User: Which surface does this nanobody cover on its target, a bacterial HicB family antitoxin?

Target: MSEFRPEISHYTYRVTWSADDQEFVATCAEFPSLSWLATSQIEALQGLQEMLREVIADMAEQELAIHAAEEGMSLNQYVLRKLSAA

Starting nanobody: QVQLVESGGGLVQPGGSLRLSCAASGSISSMDRVGWYRQAPGEQRESVASMNSYGYTNYADSVKGRFTISRDNAKNTVALQMNSLKPEDTAVYYCHAFLIREDGFETYWGQGTQVTVSS

This is the structural model for those sequences.
Amino acid sequence: MSEFRPEISHYTYRVTWSADDQEFVATCAEFPSLSWLATSQIEALQGLQEMLREVIADMAEQELAIHAAEEGMSLNQYVLRKLSAA
Amino acid sequence: QVQLVESGGGLVQPGGSLRLSCAASGSISSMDRVGWYRQAPGEQRESVASMNSYGYTNYADSVKGRFTISRDNAKNTVALQMNSLKPEDTAVYYCHAFLIREDGFETYWGQGTQVTVSS
């Protein structure tokens, strides 16, 4: 069960100074392999959140593309069908 | 233990191109982030380009559209294609690899390769 959460503001974040990298490192519990390094705490957190939005959007699109292929449809056809059913 | 070795630096005229390569002794594909930093004399080291394990890239504003980071998992290398080089790009370029651990980070730096852009 892999549920993507659109409200990344609710994620659990950590921002840590890394002496070896000489930068702040932002990470989150929900995507433990992602990081963003920046020279300030705020930039590190904001950069991570911006990347998270991209990652989540791409995963949702990939899931839709897989489902469309399983139905023998283009992505556009599948998306239009789902929106009509709502 | 991962060791990183850069190559491909040198002297080039403004407007020219160089391709930097970083060979790793360990698996590059297992790193959470790989990238390139640079440092000019008297300046702080700055991030130039990076790529995460999802393939997302980020570039410093000063190099966007001119530099491209890539990864070759078969050759276990990370490359930086540098086009339209400017004198302001003159620096030592360092390969960087980064892995998130439960209790901290694993950080690896190369020794650096000099890039000089001058007429």

Advisor: It covers strands carrying target Ser18, Glu23, Val25, Trp36 and Leu37, loops around Asp21 and Ser33, and a helix bearing Glu54 and Val55. All structures and effects here are computed, and none is confirmed by experiment. Numbering is sequential along each chain, rather than by an antibody scheme. Each step is compared with the reference, the best design so far.

User: Binder Tyr56, in CDR2, hydrogen-bonds to target Asp58 and the Glu54 backbone, packing against both and Val55. Phe105, in CDR3, lies on target Thr16, Ser18 and Val25. True or false: Tyr56Glu with Phe105Trp is predicted to outbind the reference.

Advisor: False, it falls far short, with no reliable placement on the target. Glutamate may be repelled by the acidic helix, and tryptophan may be too bulky.

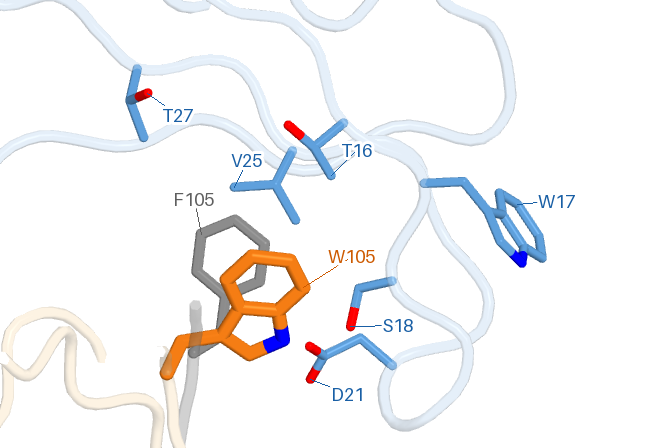
Phe105Trp overlaid on the earlier pose near target Thr16, Ser18 and Val25, with the old side chain gray, the new one orange and target residues blue. The close-ups each come from a single predicted structure, whose polar contacts are dashed; the text counts only contacts that most of the models share.

User: At those same helix and strand contacts, how does predicted affinity change with Tyr56Asn and Phe105Tyr?

Advisor: It falls steeply, and the pose is uncertain. Tyr105 adds only a hydroxyl, so I suspect the lost ring at 56, though the substitutions aren't tested separately.

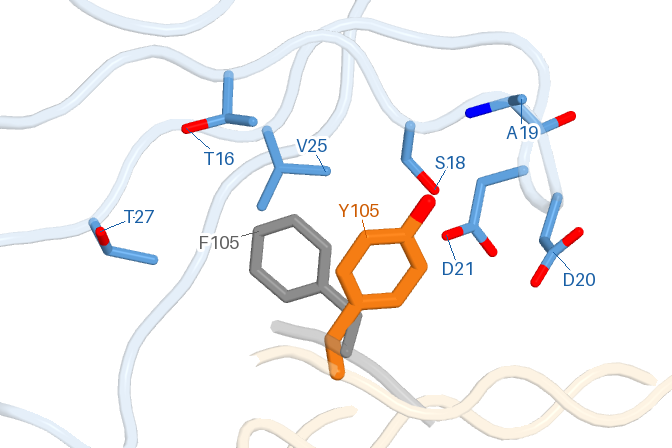
Phe105Tyr overlaid on the earlier pose near target Ser18, Asp21 and Val25.

User: Binder Phe98, in CDR3, rests on target Asp21, Val25 and Leu37. Is Phe98Val, with Tyr56Phe at the helix, predicted to be affinity-enhancing, reducing or neutral?

Advisor: Strongly affinity-reducing, with no dependable pose. Valine probably covers less of the hydrophobic strand surface, while Phe56 lacks the hydroxyl for hydrogen bonding.

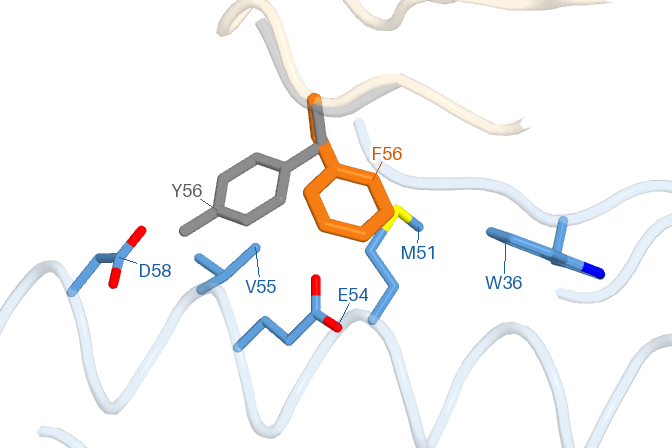
Tyr56Phe overlaid on the earlier pose near target Glu54, Val55 and Asp58.

User: Binder Arg33, in CDR1, packs against target Leu37, and Ile100, in CDR3, against target Ser33 and Ser35. With Arg33Lys and Ile100His, is predicted binding increased, decreased or unchanged?

Advisor: Decreased. Lys33 only grazes Leu37. His100 meets target Thr27 and hydrogen-bonds to the Pro32 backbone, but leaves the serines. The new bond apparently doesn't repay the lost packing.

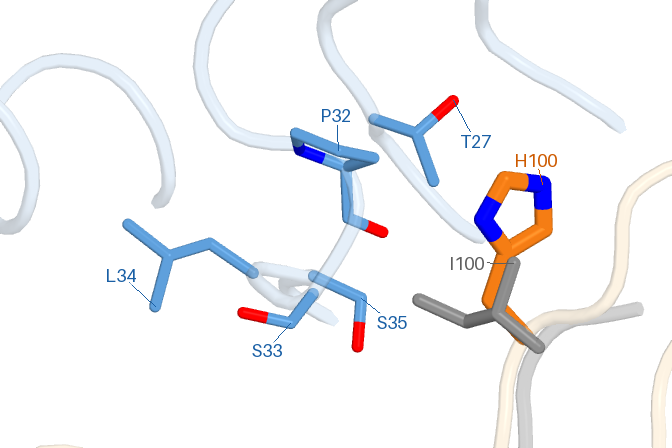
Ile100His near target Thr27, Pro32, Ser33 and Ser35.

User: Binder Thr107 touches target Asp20 and Asp21, hydrogen-bonding to the latter. Is Thr107Tyr, with Ile100Leu beside the serines, predicted to help or harm?

Advisor: It is very harmful, leaving no credible pose. Leucine is a modest change, so the likelier cause is a large ring crowding the aspartate loop.

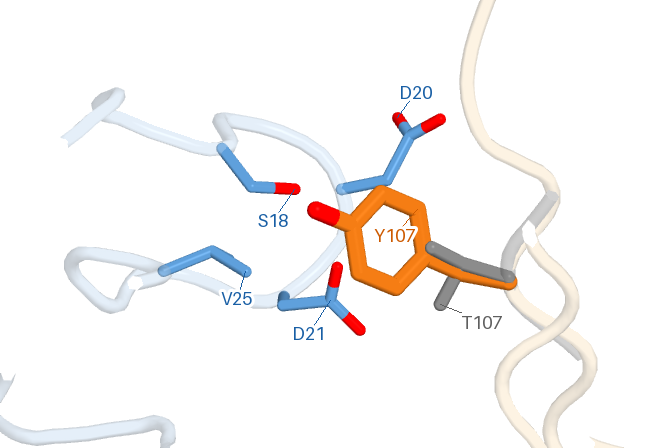
Thr107Tyr overlaid on the earlier pose near target Asp20 and Asp21.

User: Binder Asn52, in CDR2, just brushes target Leu34 and Met51, while Phe105 covers Thr16, Ser18 and Val25. True or false: Asn52Leu with Phe105His is predicted to outbind the reference.

Advisor: True, and it becomes the reference. Leu52 packs against Met51, and His105 contacts and hydrogen-bonds to Ser18. Binder Ser53 gains hydrogen bonds to target Ser33, and binder Tyr54 reaches target Phe31. Both substitutions plausibly suit their partners, one hydrophobic and one polar, so neither gets sole credit.

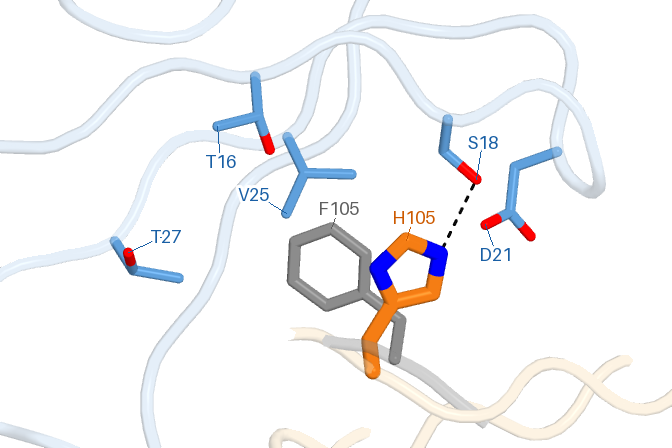
Phe105His near target Thr16, Ser18 and Val25.

User: Binder Ile100 now lies along target Ser33, Leu34 and Ser35, and Thr107 still meets both aspartates. Describe the change in predicted affinity from Ile100Leu with Thr107Ser.

Advisor: It falls. Leu100 adds target Thr27 and binder Trp109 gains contact with Asp21. Ser107 keeps its hydrogen bond but loses the packing, perhaps for want of threonine's methyl group.

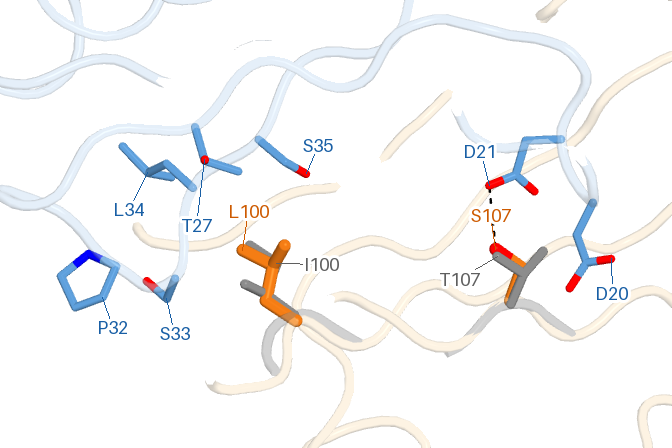
Ile100Leu and Thr107Ser near target Asp20, Asp21, Thr27 and Ser33.

User: Binder Leu52 sits against target Met51, and binder Asn58 against target Trp36. Categorise the predicted effect on affinity of Leu52His with Asn58Tyr.

Advisor: Affinity-enhancing, so both carry forward into the reference. His52 touches Trp36 as well as Met51, Tyr58 rests on Trp36, and binder Phe98 gains target Ser35. Flat rings probably pack well around the tryptophan, though their separate shares are unknown.

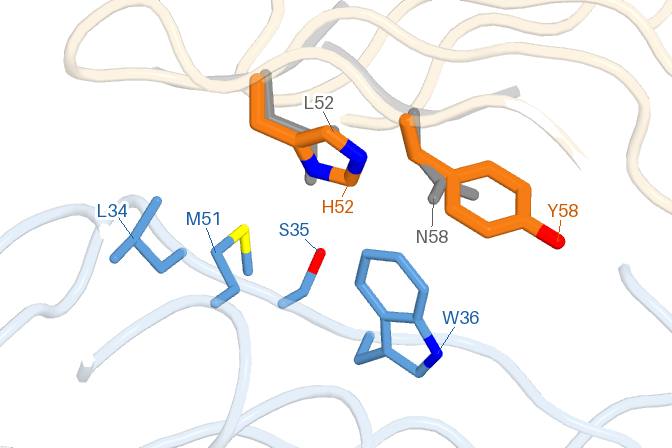
Leu52His and Asn58Tyr near target Trp36 and Met51.

User: Binder Asp32 touches target Ser33, and His52 spans Trp36 and Met51. Do Asp32Thr and His52Asn increase predicted binding, decrease it or leave it unchanged?

Advisor: They decrease it greatly. Thr32 keeps its contact, but Asn52 hardly reaches target Leu34 and Met51. Binder Ser53 loses its hydrogen bonds, and Arg33 leaves Leu37. Those bonds are also absent with Asn52 at the start, suggesting that position 52 helps seat CDR2.

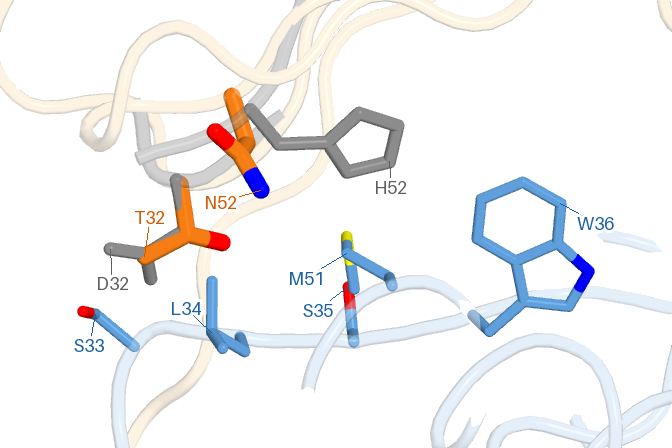
His52Asn and Asp32Thr near target Ser33, Trp36 and Met51.

User: In the reference, binder Tyr56 packs against target Trp36, Met51, Glu54 and Val55, sharing the first two with His52. Is His52Asp with Tyr56Met predicted to be harmful or helpful?

Advisor: Neither; it is roughly neutral, and the reference stays. Asp52 meets target Leu34, Met56 lies on target Glu54 and Asp58, and binder Tyr58 reaches Met51, while Ser53 loses a backbone hydrogen bond. Flexible methionine and the extra Tyr58 contact may compensate for the two lost rings.

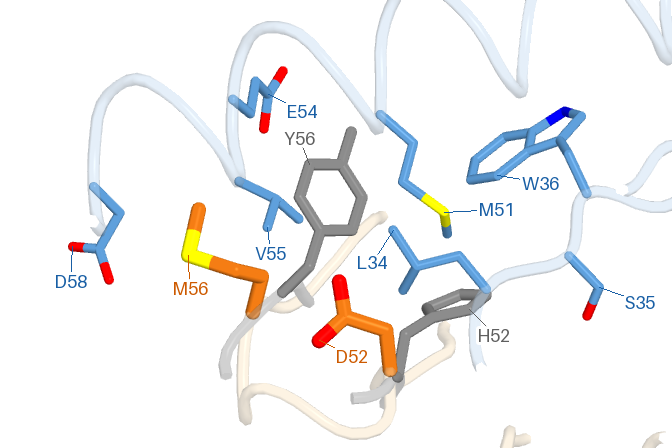
Tyr56Met and His52Asp near target Leu34, Trp36, Met51, Glu54 and Asp58.

User: Take binder Arg33, on target Leu37, and Tyr56, between Trp36 and the helix. True or false: Arg33Gly with Tyr56Phe is predicted to outbind the reference.

Advisor: False, it does far worse and finds no convincing pose. Glycine removes the side chain that covers Leu37 and may loosen CDR1. The missing hydroxyl at 56 could also matter.

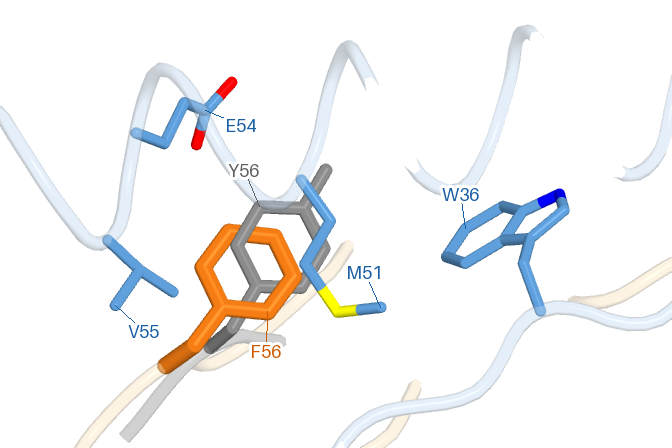
Tyr56Phe near target Trp36, Met51, Glu54 and Val55.

User: What happens to predicted affinity with Tyr56Leu at that same site and Thr107Ile at the target's aspartate loop?

Advisor: It drops sharply. Leu56 retains only Met51 and Val55, and Ile107 touches Asp21 without a hydrogen bond. Binder Tyr54 gains target Met59, but Phe98 loses contacts and His105 its bond to Ser18. Reduced helix coverage and a nonpolar group against aspartate may both cost binding.

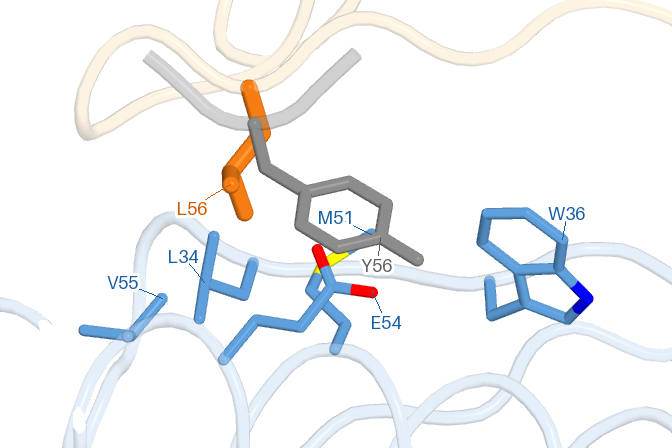
Tyr56Leu near target Trp36, Met51, Glu54 and Val55.

User: Binder Tyr54 nestles against target Phe31, Leu34 and Val55, and His96 hydrogen-bonds to target Asp21. How would you categorise Tyr54His with His96Lys for predicted affinity?

Advisor: Affinity-reducing, although His54 keeps the same partners, Lys96 forms a salt bridge with Asp21, and His105 also bonds to it. Binder Arg33, Phe98 and Thr107 each lose some packing. Histidine may be too polar for this hydrophobic patch, and an exposed salt bridge often adds little.

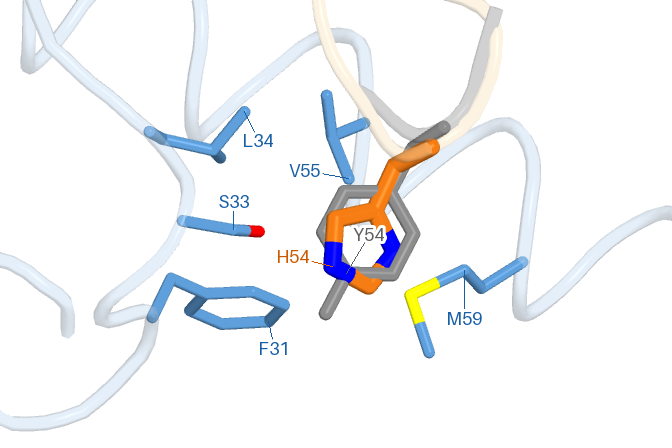
Tyr54His near target Phe31, Leu34 and Val55.

User: With binder Tyr54 on that patch and His105 bonded to target Ser18, classify predicted binding after Tyr54Gln and His105Leu.

Advisor: Decreased. Gln54 keeps only Val55, and Leu105 trades Ser18 for target Val25. Binder Phe98 and Ile100 also shed contacts. The likely costs are poorer hydrophobic cover and the lost hydrogen bond.

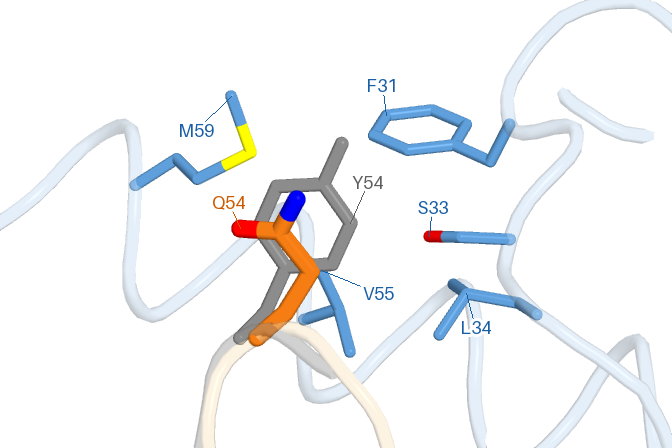
Tyr54Gln near target Phe31, Leu34 and Val55.

User: Binder Ser53 hydrogen-bonds to the side chain and backbone of target Ser33, and Tyr58 leans on target Trp36. Is Ser53Arg with Tyr58Leu expected to help or harm the complex?

Advisor: It harms it badly. Both new residues touch the same partners, but the hydrogen bonds vanish and binder Arg33 leaves Leu37. Arginine is probably too long for this close approach, and leucine offers Trp36 no aromatic face.

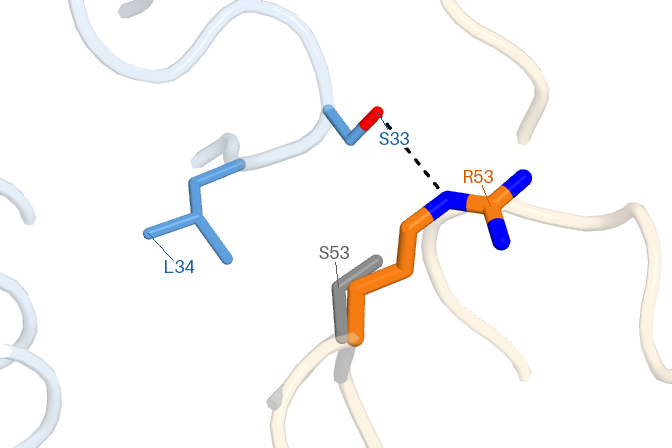
Ser53Arg near target Ser33 and Leu34.

User: Binder Ile100 still lines target Ser33 to Ser35, and Thr107 meets Asp20 and Asp21. True or false: on the current reference, Ile100Leu with Thr107Ser is predicted to bind better.

Advisor: False, they roughly tie, and the reference stays. Leu100 exchanges Leu34 for target Thr27, Ser107 keeps only its hydrogen bond, and binder Trp109 bonds to Asp21, while Ser53 and Phe98 lose contacts. The contacts don't explain why this pair costs less here than before.

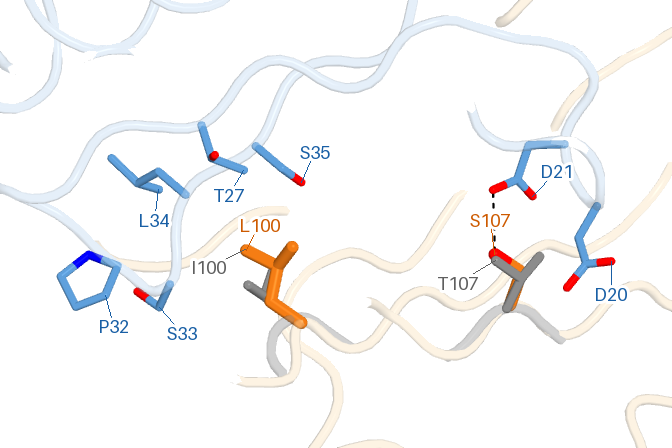
Ile100Leu and Thr107Ser near target Asp20, Asp21, Thr27 and Ser35.

User: Binder Arg33 covers target Leu37, and Tyr56 bridges Trp36 and the helix. How does predicted affinity respond to Arg33Lys with Tyr56Gly?

Advisor: It falls a long way, and the binder shifts. Lys33 keeps Leu37 and forms a salt bridge with target Glu23, but Gly56 scarcely meets Trp36. Binder His52 leaves Met51 for the Leu37 backbone. Without a side chain at 56, CDR2 probably loses its hold on the helix.

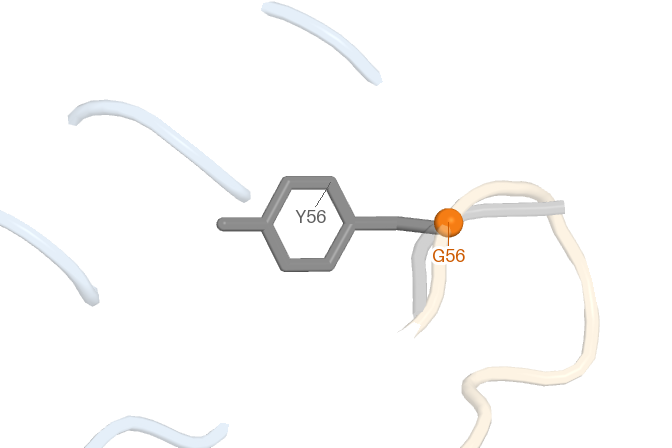
Tyr56Gly with the old binder overlaid on the new pose, where no target residue is near enough to draw.

User: Binder Tyr54 touches target Phe31, Leu34 and Val55, and Phe98 touches Asp21, Val25, Ser35 and Leu37. Categorise the predicted effect on affinity of Tyr54Arg with Phe98Trp.

Advisor: Strongly affinity-reducing. Arg54 makes no lasting contact, Trp98 loses Asp21, and binder Ser53 loses its hydrogen bonds. A charge probably suits the hydrophobic patch poorly, and the larger ring at 98 may disturb the fit.

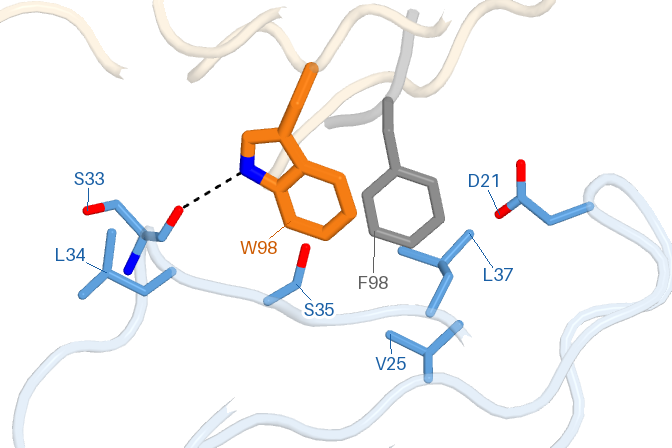
Phe98Trp near target Asp21, Val25, Ser35 and Leu37.

User: Which design is best overall?

Advisor: The one carrying Asn52His, Asn58Tyr and Phe105His. It is predicted to bind far better than the start, with a confidently modelled interface.

Its sequence: QVQLVESGGGLVQPGGSLRLSCAASGSISSMDRVGWYRQAPGEQRESVASMHSYGYTYYADSVKGRFTISRDNAKNTVALQMNSLKPEDTAVYYCHAFLIREDGHETYWGQGTQVTVSS

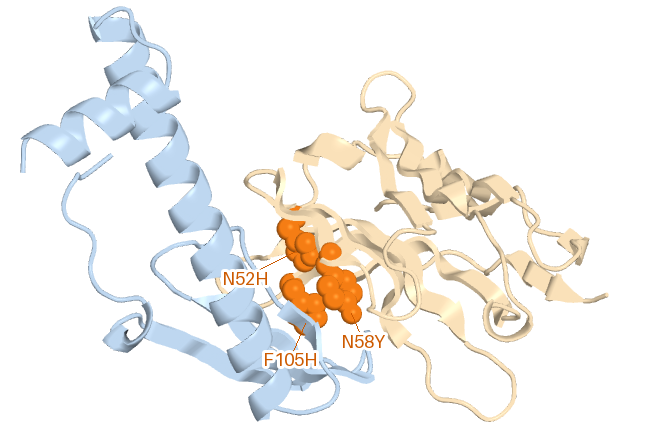
The whole final complex, with the target pale blue, the binder pale orange and side chains that differ from the start as orange spheres.

User: What does this target want from a binder?

Advisor: Because substitutions come in pairs, lessons about single positions are inferences. The predictions favor rings in CDR2: binder His52, Tyr56 and Tyr58 around target Trp36 and Met51, and Tyr54 on target Phe31, Leu34 and Val55. Among them, a small Ser53 hydrogen-bonds to target Ser33. Asp52 with Met56 is a comparable alternative.

Elsewhere they favor binder Arg33 and Phe98 over target Leu37, and an aliphatic side chain at 100, preferably isoleucine. Moderately sized hydrogen-bonding residues suit the polar edge: His105 for target Ser18, and His96 and Thr107 for target Asp21.

They disfavor asparagine at 52, bulk at 53, polar or charged replacements at 54, most replacements at 56, resizing Phe98, and large or nonpolar residues at 107. Neither new salt bridge brings a predicted gain when packing is lost alongside it.